The target was a DUF493 domain-containing protein from Bacteroidota.

Target sequence: MNAKFDLSSFREKLDAHSSFPTLYMFKFIVPKGKENQLASLLPNNEMKLKASSKGTYISATIQVMMPSSDAIIDVYLRASKIDGVIAL

Starting nanobody (VHH), numbered sequentially: EVQLVESGGGLVQPGRSLTLSCAASGFTVSDFIMGWYRQAPGKQRELVAAIHQSVTDYADSVKGRFTISRDNAKNSIYLQMNSLRPEDTALYYCARAYFRGPVLSPDVWGQGTQVTVSS

All structures and changes in binding below were computed predictions, not measurements.

## Step 1: position 58

Y to L at position 58, in the binder's CDR2, was predicted to weaken binding sharply. Y58 had only grazed target A3, yet the variant could not be placed reliably on the target. So slight a contact did not explain the loss, and the starting design remained the incumbent.

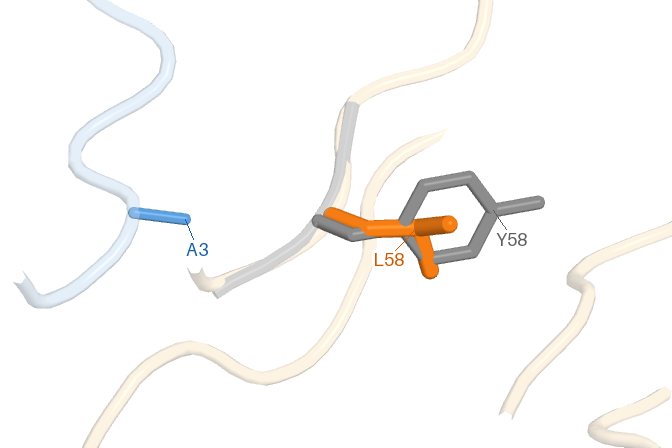
Y (gray) to L (orange) at binder position 58, overlaid on the earlier pose, with target A3 (blue). Throughout, dashed lines are the polar contacts of just the one model drawn; the text goes by what most predictions agree on, which may be fewer bonds.

## Step 2: position 50

Replacing A with L at position 50 in CDR2 was predicted to be neutral and was not kept. Both side chains lay against target F5. Elsewhere the binder gained contacts with target M1 and H17, while its I33 left target F5 and its L47 left target A3 and K4, perhaps an even trade.

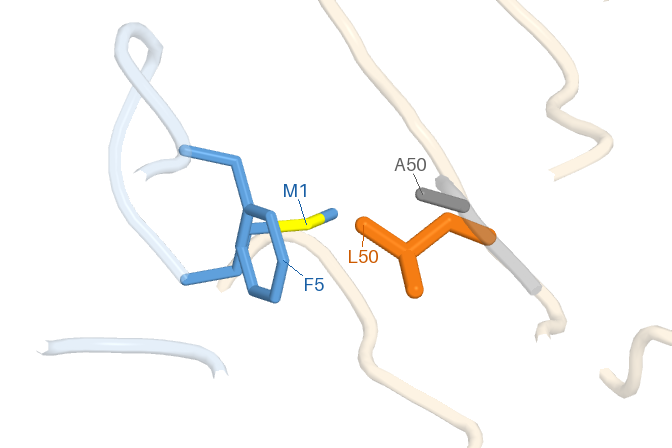
A to L at position 50, with target M1 and F5.

## Step 3: position 102

P to D at position 102 in CDR3 left computed binding about level, and proline stayed. Either residue rested on target L7 and formed a backbone-to-backbone hydrogen bond with it. That bond needed no side-chain atoms, which may explain the tolerance.

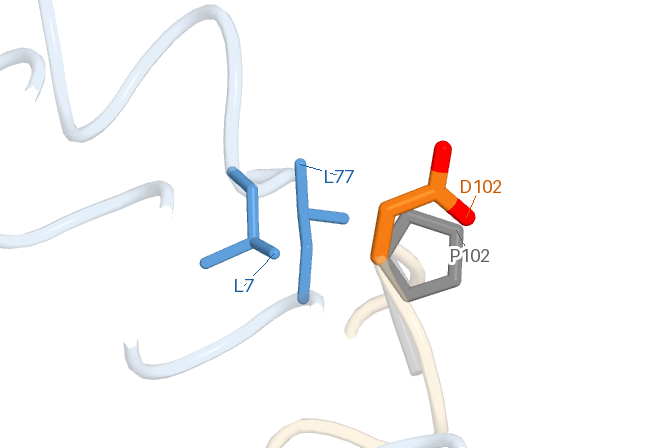
P to D at position 102, with target L7 and L77.

## Step 4: position 32

With F to V at position 32 in CDR1, computed binding went down, so the incumbent stood. Valine still met target L88, but probably covered that leucine less fully than the broad aromatic ring had.

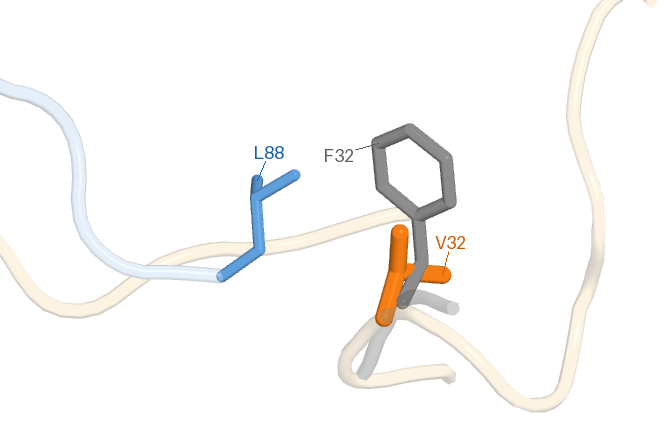
F to V at position 32, with target L88.

## Step 5: positions 53 and 58

Two CDR2 replacements, Q to F at position 53 and Y to V at position 58, were together predicted to be neutral, and neither was kept. Q53 had hydrogen-bonded to target Y24 and the backbone of M25. F53 gave up those bonds but packed against target L14 as well as Y24, possibly in compensation, while binder H52 lost its packing against target L88. V58 brushed target A3 as tyrosine had, so tyrosine was not indispensable in this pairing.

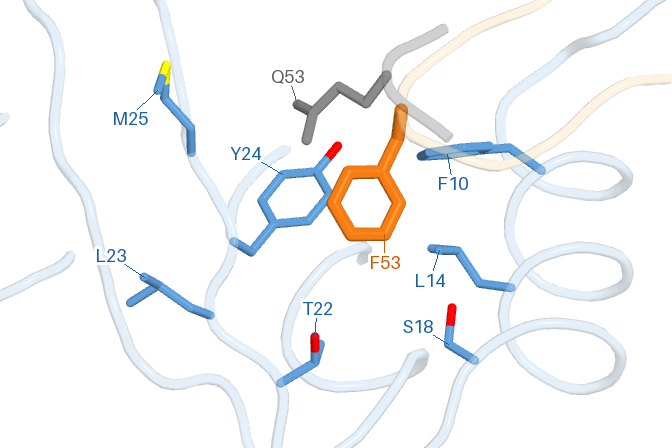
Q to F at position 53, with target residues including L14, Y24 and M25.

## Step 6: positions 50 and 58

A to S at position 50 with Y to N at position 58, both in CDR2, gave a large predicted loss and was dropped. A50 had sat against target F5 and Y58 at the edge of target A3; the variant had no dependable pose. A polar serine may have suited the phenyl ring poorly, but the replacements' effects could not be separated.

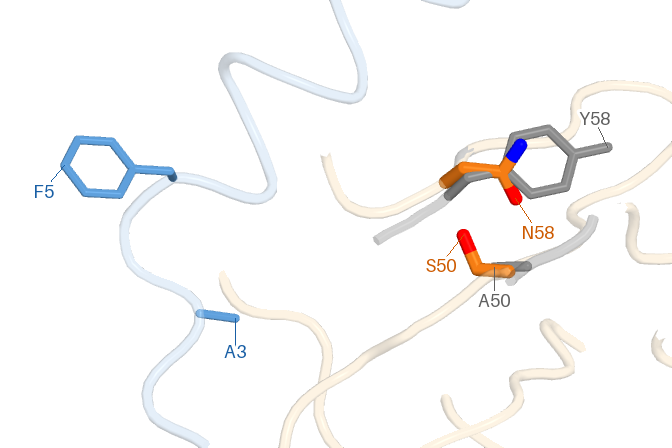
A to S at position 50 and Y to N at position 58, with target A3 and F5.

## Step 7: positions 58 and 100

After Y to R at position 58 in CDR2 and R to G at position 100 in CDR3, computed binding fell steeply. The original residues had only skimmed target A3 and I86, respectively, which did not account for the lack of a credible pose. The incumbent was retained.

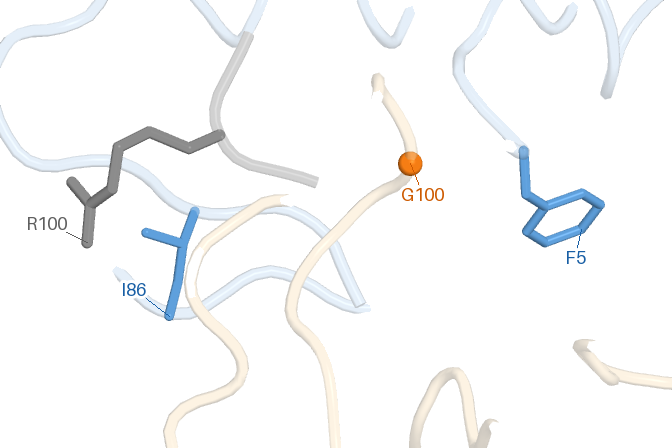
R to G at position 100, overlaid on the earlier pose, with target F5 and I86.

## Step 8: position 99

F to L at position 99 in CDR3 was predicted to be strongly deleterious and was discarded. F99 had nestled against target D6, L7 and F10, its backbone hydrogen-bonded to that of target A87. With leucine, no convincing complex emerged. Hydrophobicity alone seemed insufficient here without a large, flat ring.

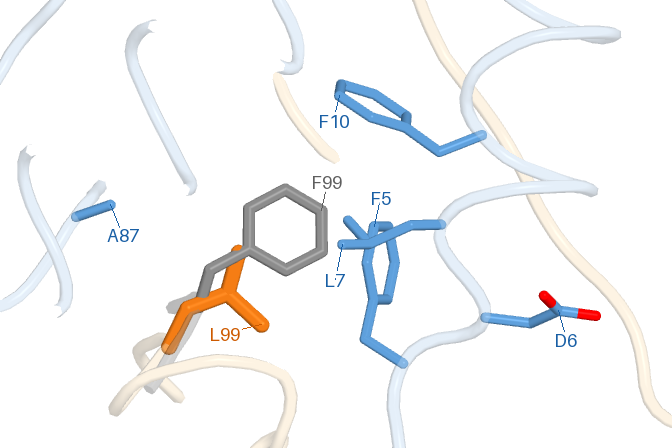
F to L at position 99, with target F5, D6, L7, F10 and A87.

## Step 9: positions 55 and 98

V to I at position 55 in CDR2, combined with Y to G at position 98 in CDR3, was predicted to weaken binding greatly, and neither was adopted. V55 had contacted target F5, F10 and K13, and Y98 had covered target I86. The variant's placement was uncertain. Crowding by isoleucine, removal of the ring, or both could have been responsible.

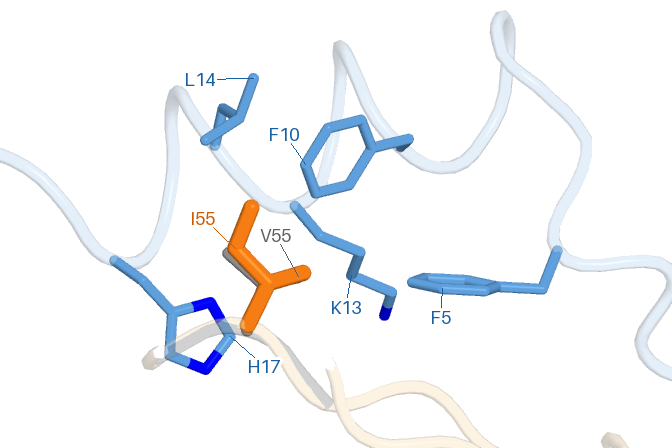
V to I at position 55, overlaid on the earlier pose, with target residues including F5, F10 and K13.

## Step 10: positions 54 and 99

S to G at position 54 in CDR2 and F to W at position 99 in CDR3 brought a predicted gain, and both entered the incumbent. W99 kept target L7, F10 and the backbone bond to A87, and added packing against F5, Y76 and A87 plus a hydrogen bond to the F5 backbone. G54 lightly touched target H17, where serine had had no steady contact. Binder H52 and V55 lost packing against target L88 and F5, respectively. The larger indole, with its NH donor, plausibly fitted the site better, although neither replacement was tested alone.

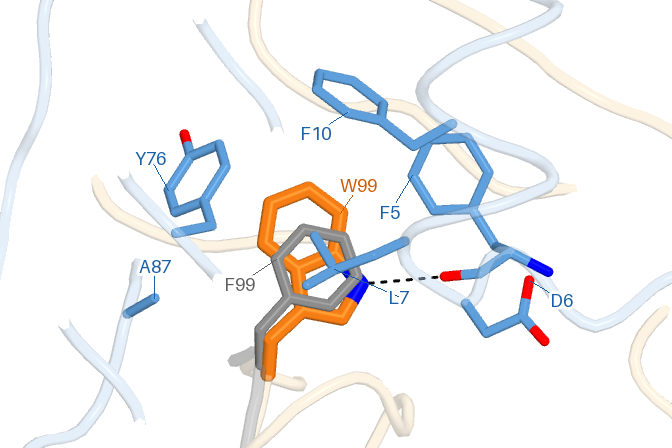
F to W at position 99, with target F5, D6, L7, F10, Y76 and A87.

## Step 11: position 32

F to Y at position 32 in CDR1 made little difference to computed binding, and phenylalanine stayed. Both rings leaned on target L88. Taken with step 4, this suggested that ring size mattered more than the presence of a hydroxyl.

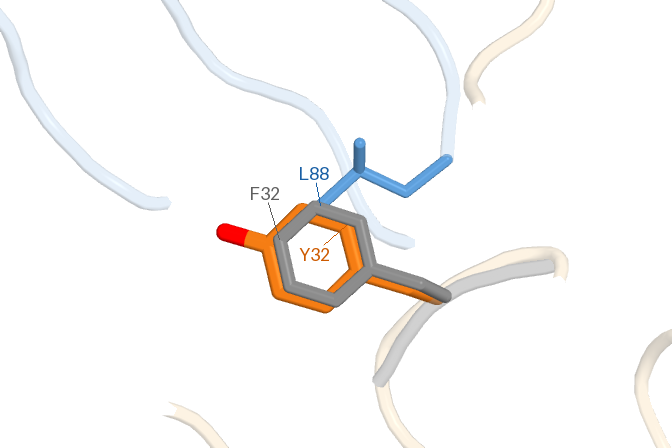
F to Y at position 32, with target L88.

## Step 12: position 97

A to G at position 97 in CDR3 was predicted to strengthen binding and was carried forward. Neither residue touched the target consistently, so contacts offered no explanation. Glycine's backbone freedom may have helped the loop seat the binder's neighbouring Y98 and W99.

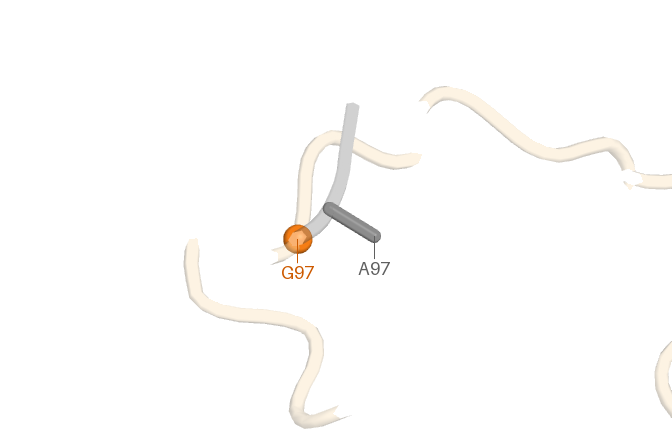
A to G at position 97, with no target residue near enough to draw.

## Step 13: position 101

The replacement of G with Q at position 101 in CDR3 produced a large predicted loss and was rejected. Glycine had just reached target L7 and S80, whereas glutamine left the binder without a trustworthy pose. The loop may have lacked room for the side chain or needed a conformation that favors glycine.

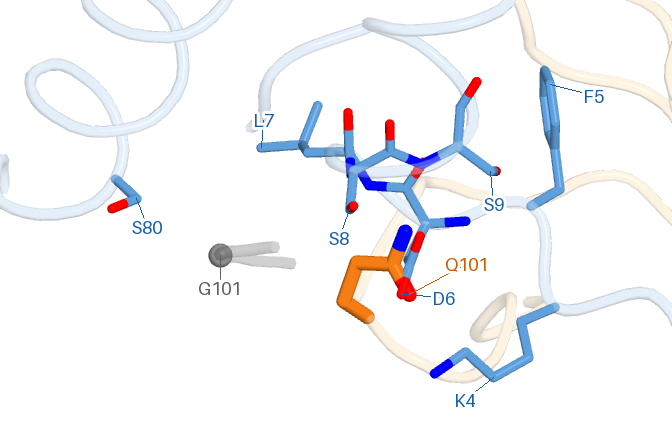
G to Q at position 101, overlaid on the earlier pose, with target residues including L7 and S80.

## Step 14: position 52

H to L at position 52 in CDR2 was predicted to be deleterious, so histidine remained. Leucine preserved the packing against target F5 and F10 but lost the hydrogen bond to the backbone of target L88. The position appeared to reward a side chain able to do both.

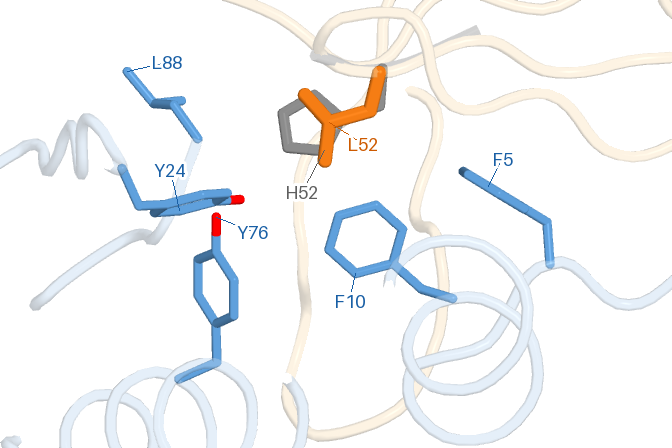
H to L at position 52, with target residues including F5, F10 and L88.

## Step 15: position 103

With V to Y at position 103 in CDR3, computed binding went up, and the variant became the incumbent. Both residues made only glancing contact with target D6, while binder Q53 newly packed against target F10. The benefit may have been indirect, since the local contact did not explain it.

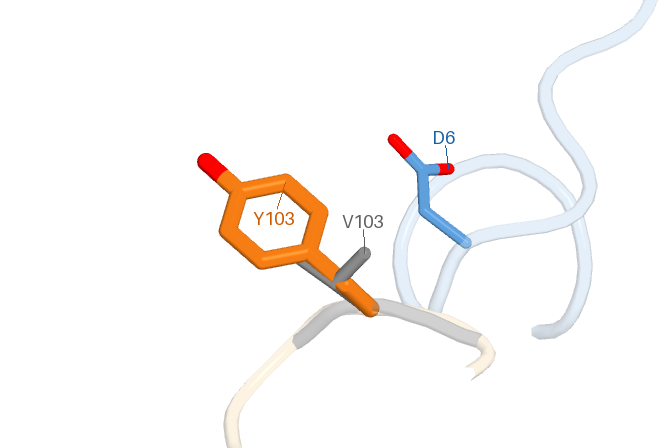
V to Y at position 103, with target D6.

## Step 16: position 103

Y to F at position 103 was predicted to weaken binding severely, and tyrosine was retained. The marginal contact with target D6 gave way to an unresolved pose. Only the hydroxyl had been removed, which implied a role for it, though no hydrogen bond from it to the target had been seen.

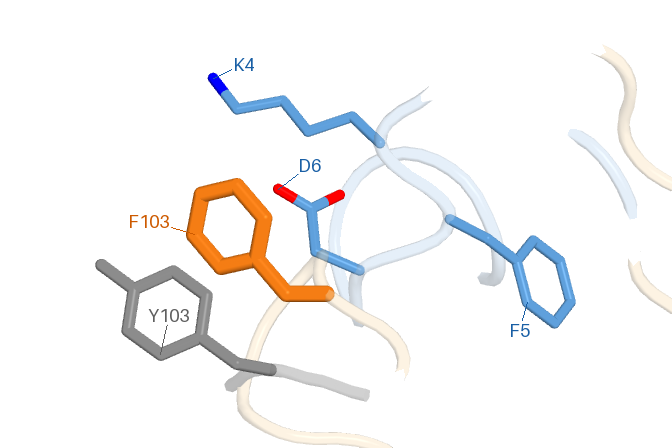
Y to F at position 103, overlaid on the earlier pose, with target K4, F5 and D6.

## Step 17: position 98

Y to W at position 98 in CDR3 sent computed binding far down and was not kept. Tryptophan held on to target I86 and also reached L88, but the binder shifted and its Q53 lost target F10. The bulkier ring probably made its new contact at the expense of the wider fit.

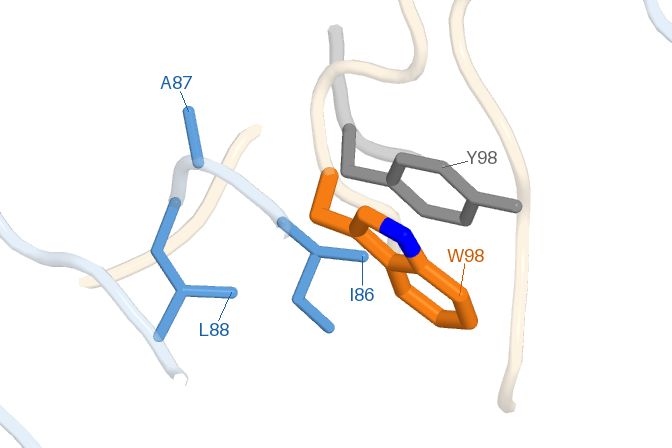
Y to W at position 98, with target I86, A87 and L88.

## What the predictions favored

The best design came from step 15 and carried S to G at position 54, A to G at position 97, F to W at position 99 and V to Y at position 103. It showed a large predicted gain over the start, with moderate confidence in the modelled interface.

Final sequence: EVQLVESGGGLVQPGRSLTLSCAASGFTVSDFIMGWYRQAPGKQRELVAAIHQGVTDYADSVKGRFTISRDNAKNSIYLQMNSLRPEDTALYYCARGYWRGPYLSPDVWGQGTQVTVSS

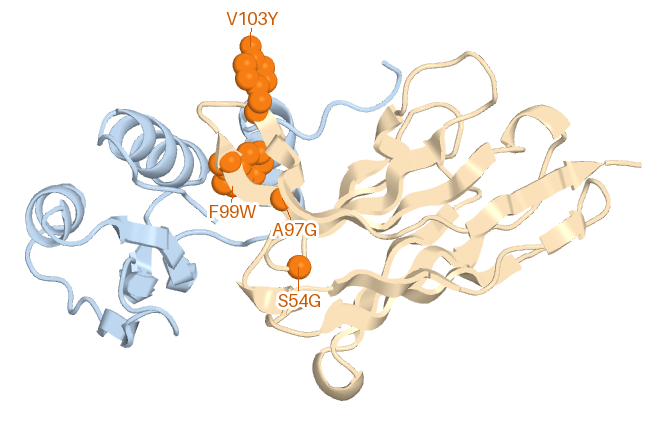
The final complex, with the target pale blue, the binder pale orange and side chains that differ from the start as orange spheres.

The predictions favored a binder that covered the target's hydrophobic F5, L7 and F10 and its C-terminal I86 to L88. Binder W99 bridged the two regions, while I33, A50 and L104 lined target F5 and V55 met the helix bearing target F10. The preferred binder side chains were a large aromatic at 99, F or Y at 32, tyrosine at 98 and 103, glycine at 97 and 101, and a histidine that both packed and hydrogen-bonded at 52. Salt bridges from binder D31 to target K27 and from binder D57 to target K13 persisted but were never tested.

The predictions argued against smaller aliphatic residues at binder positions 32 and 99, leucine at 52, extra bulk at 98 or 101, and removal of the hydroxyl at 103. Binder Y58 was also best left alone: despite its slight contact, every variant there except the one containing valine came with a large predicted loss.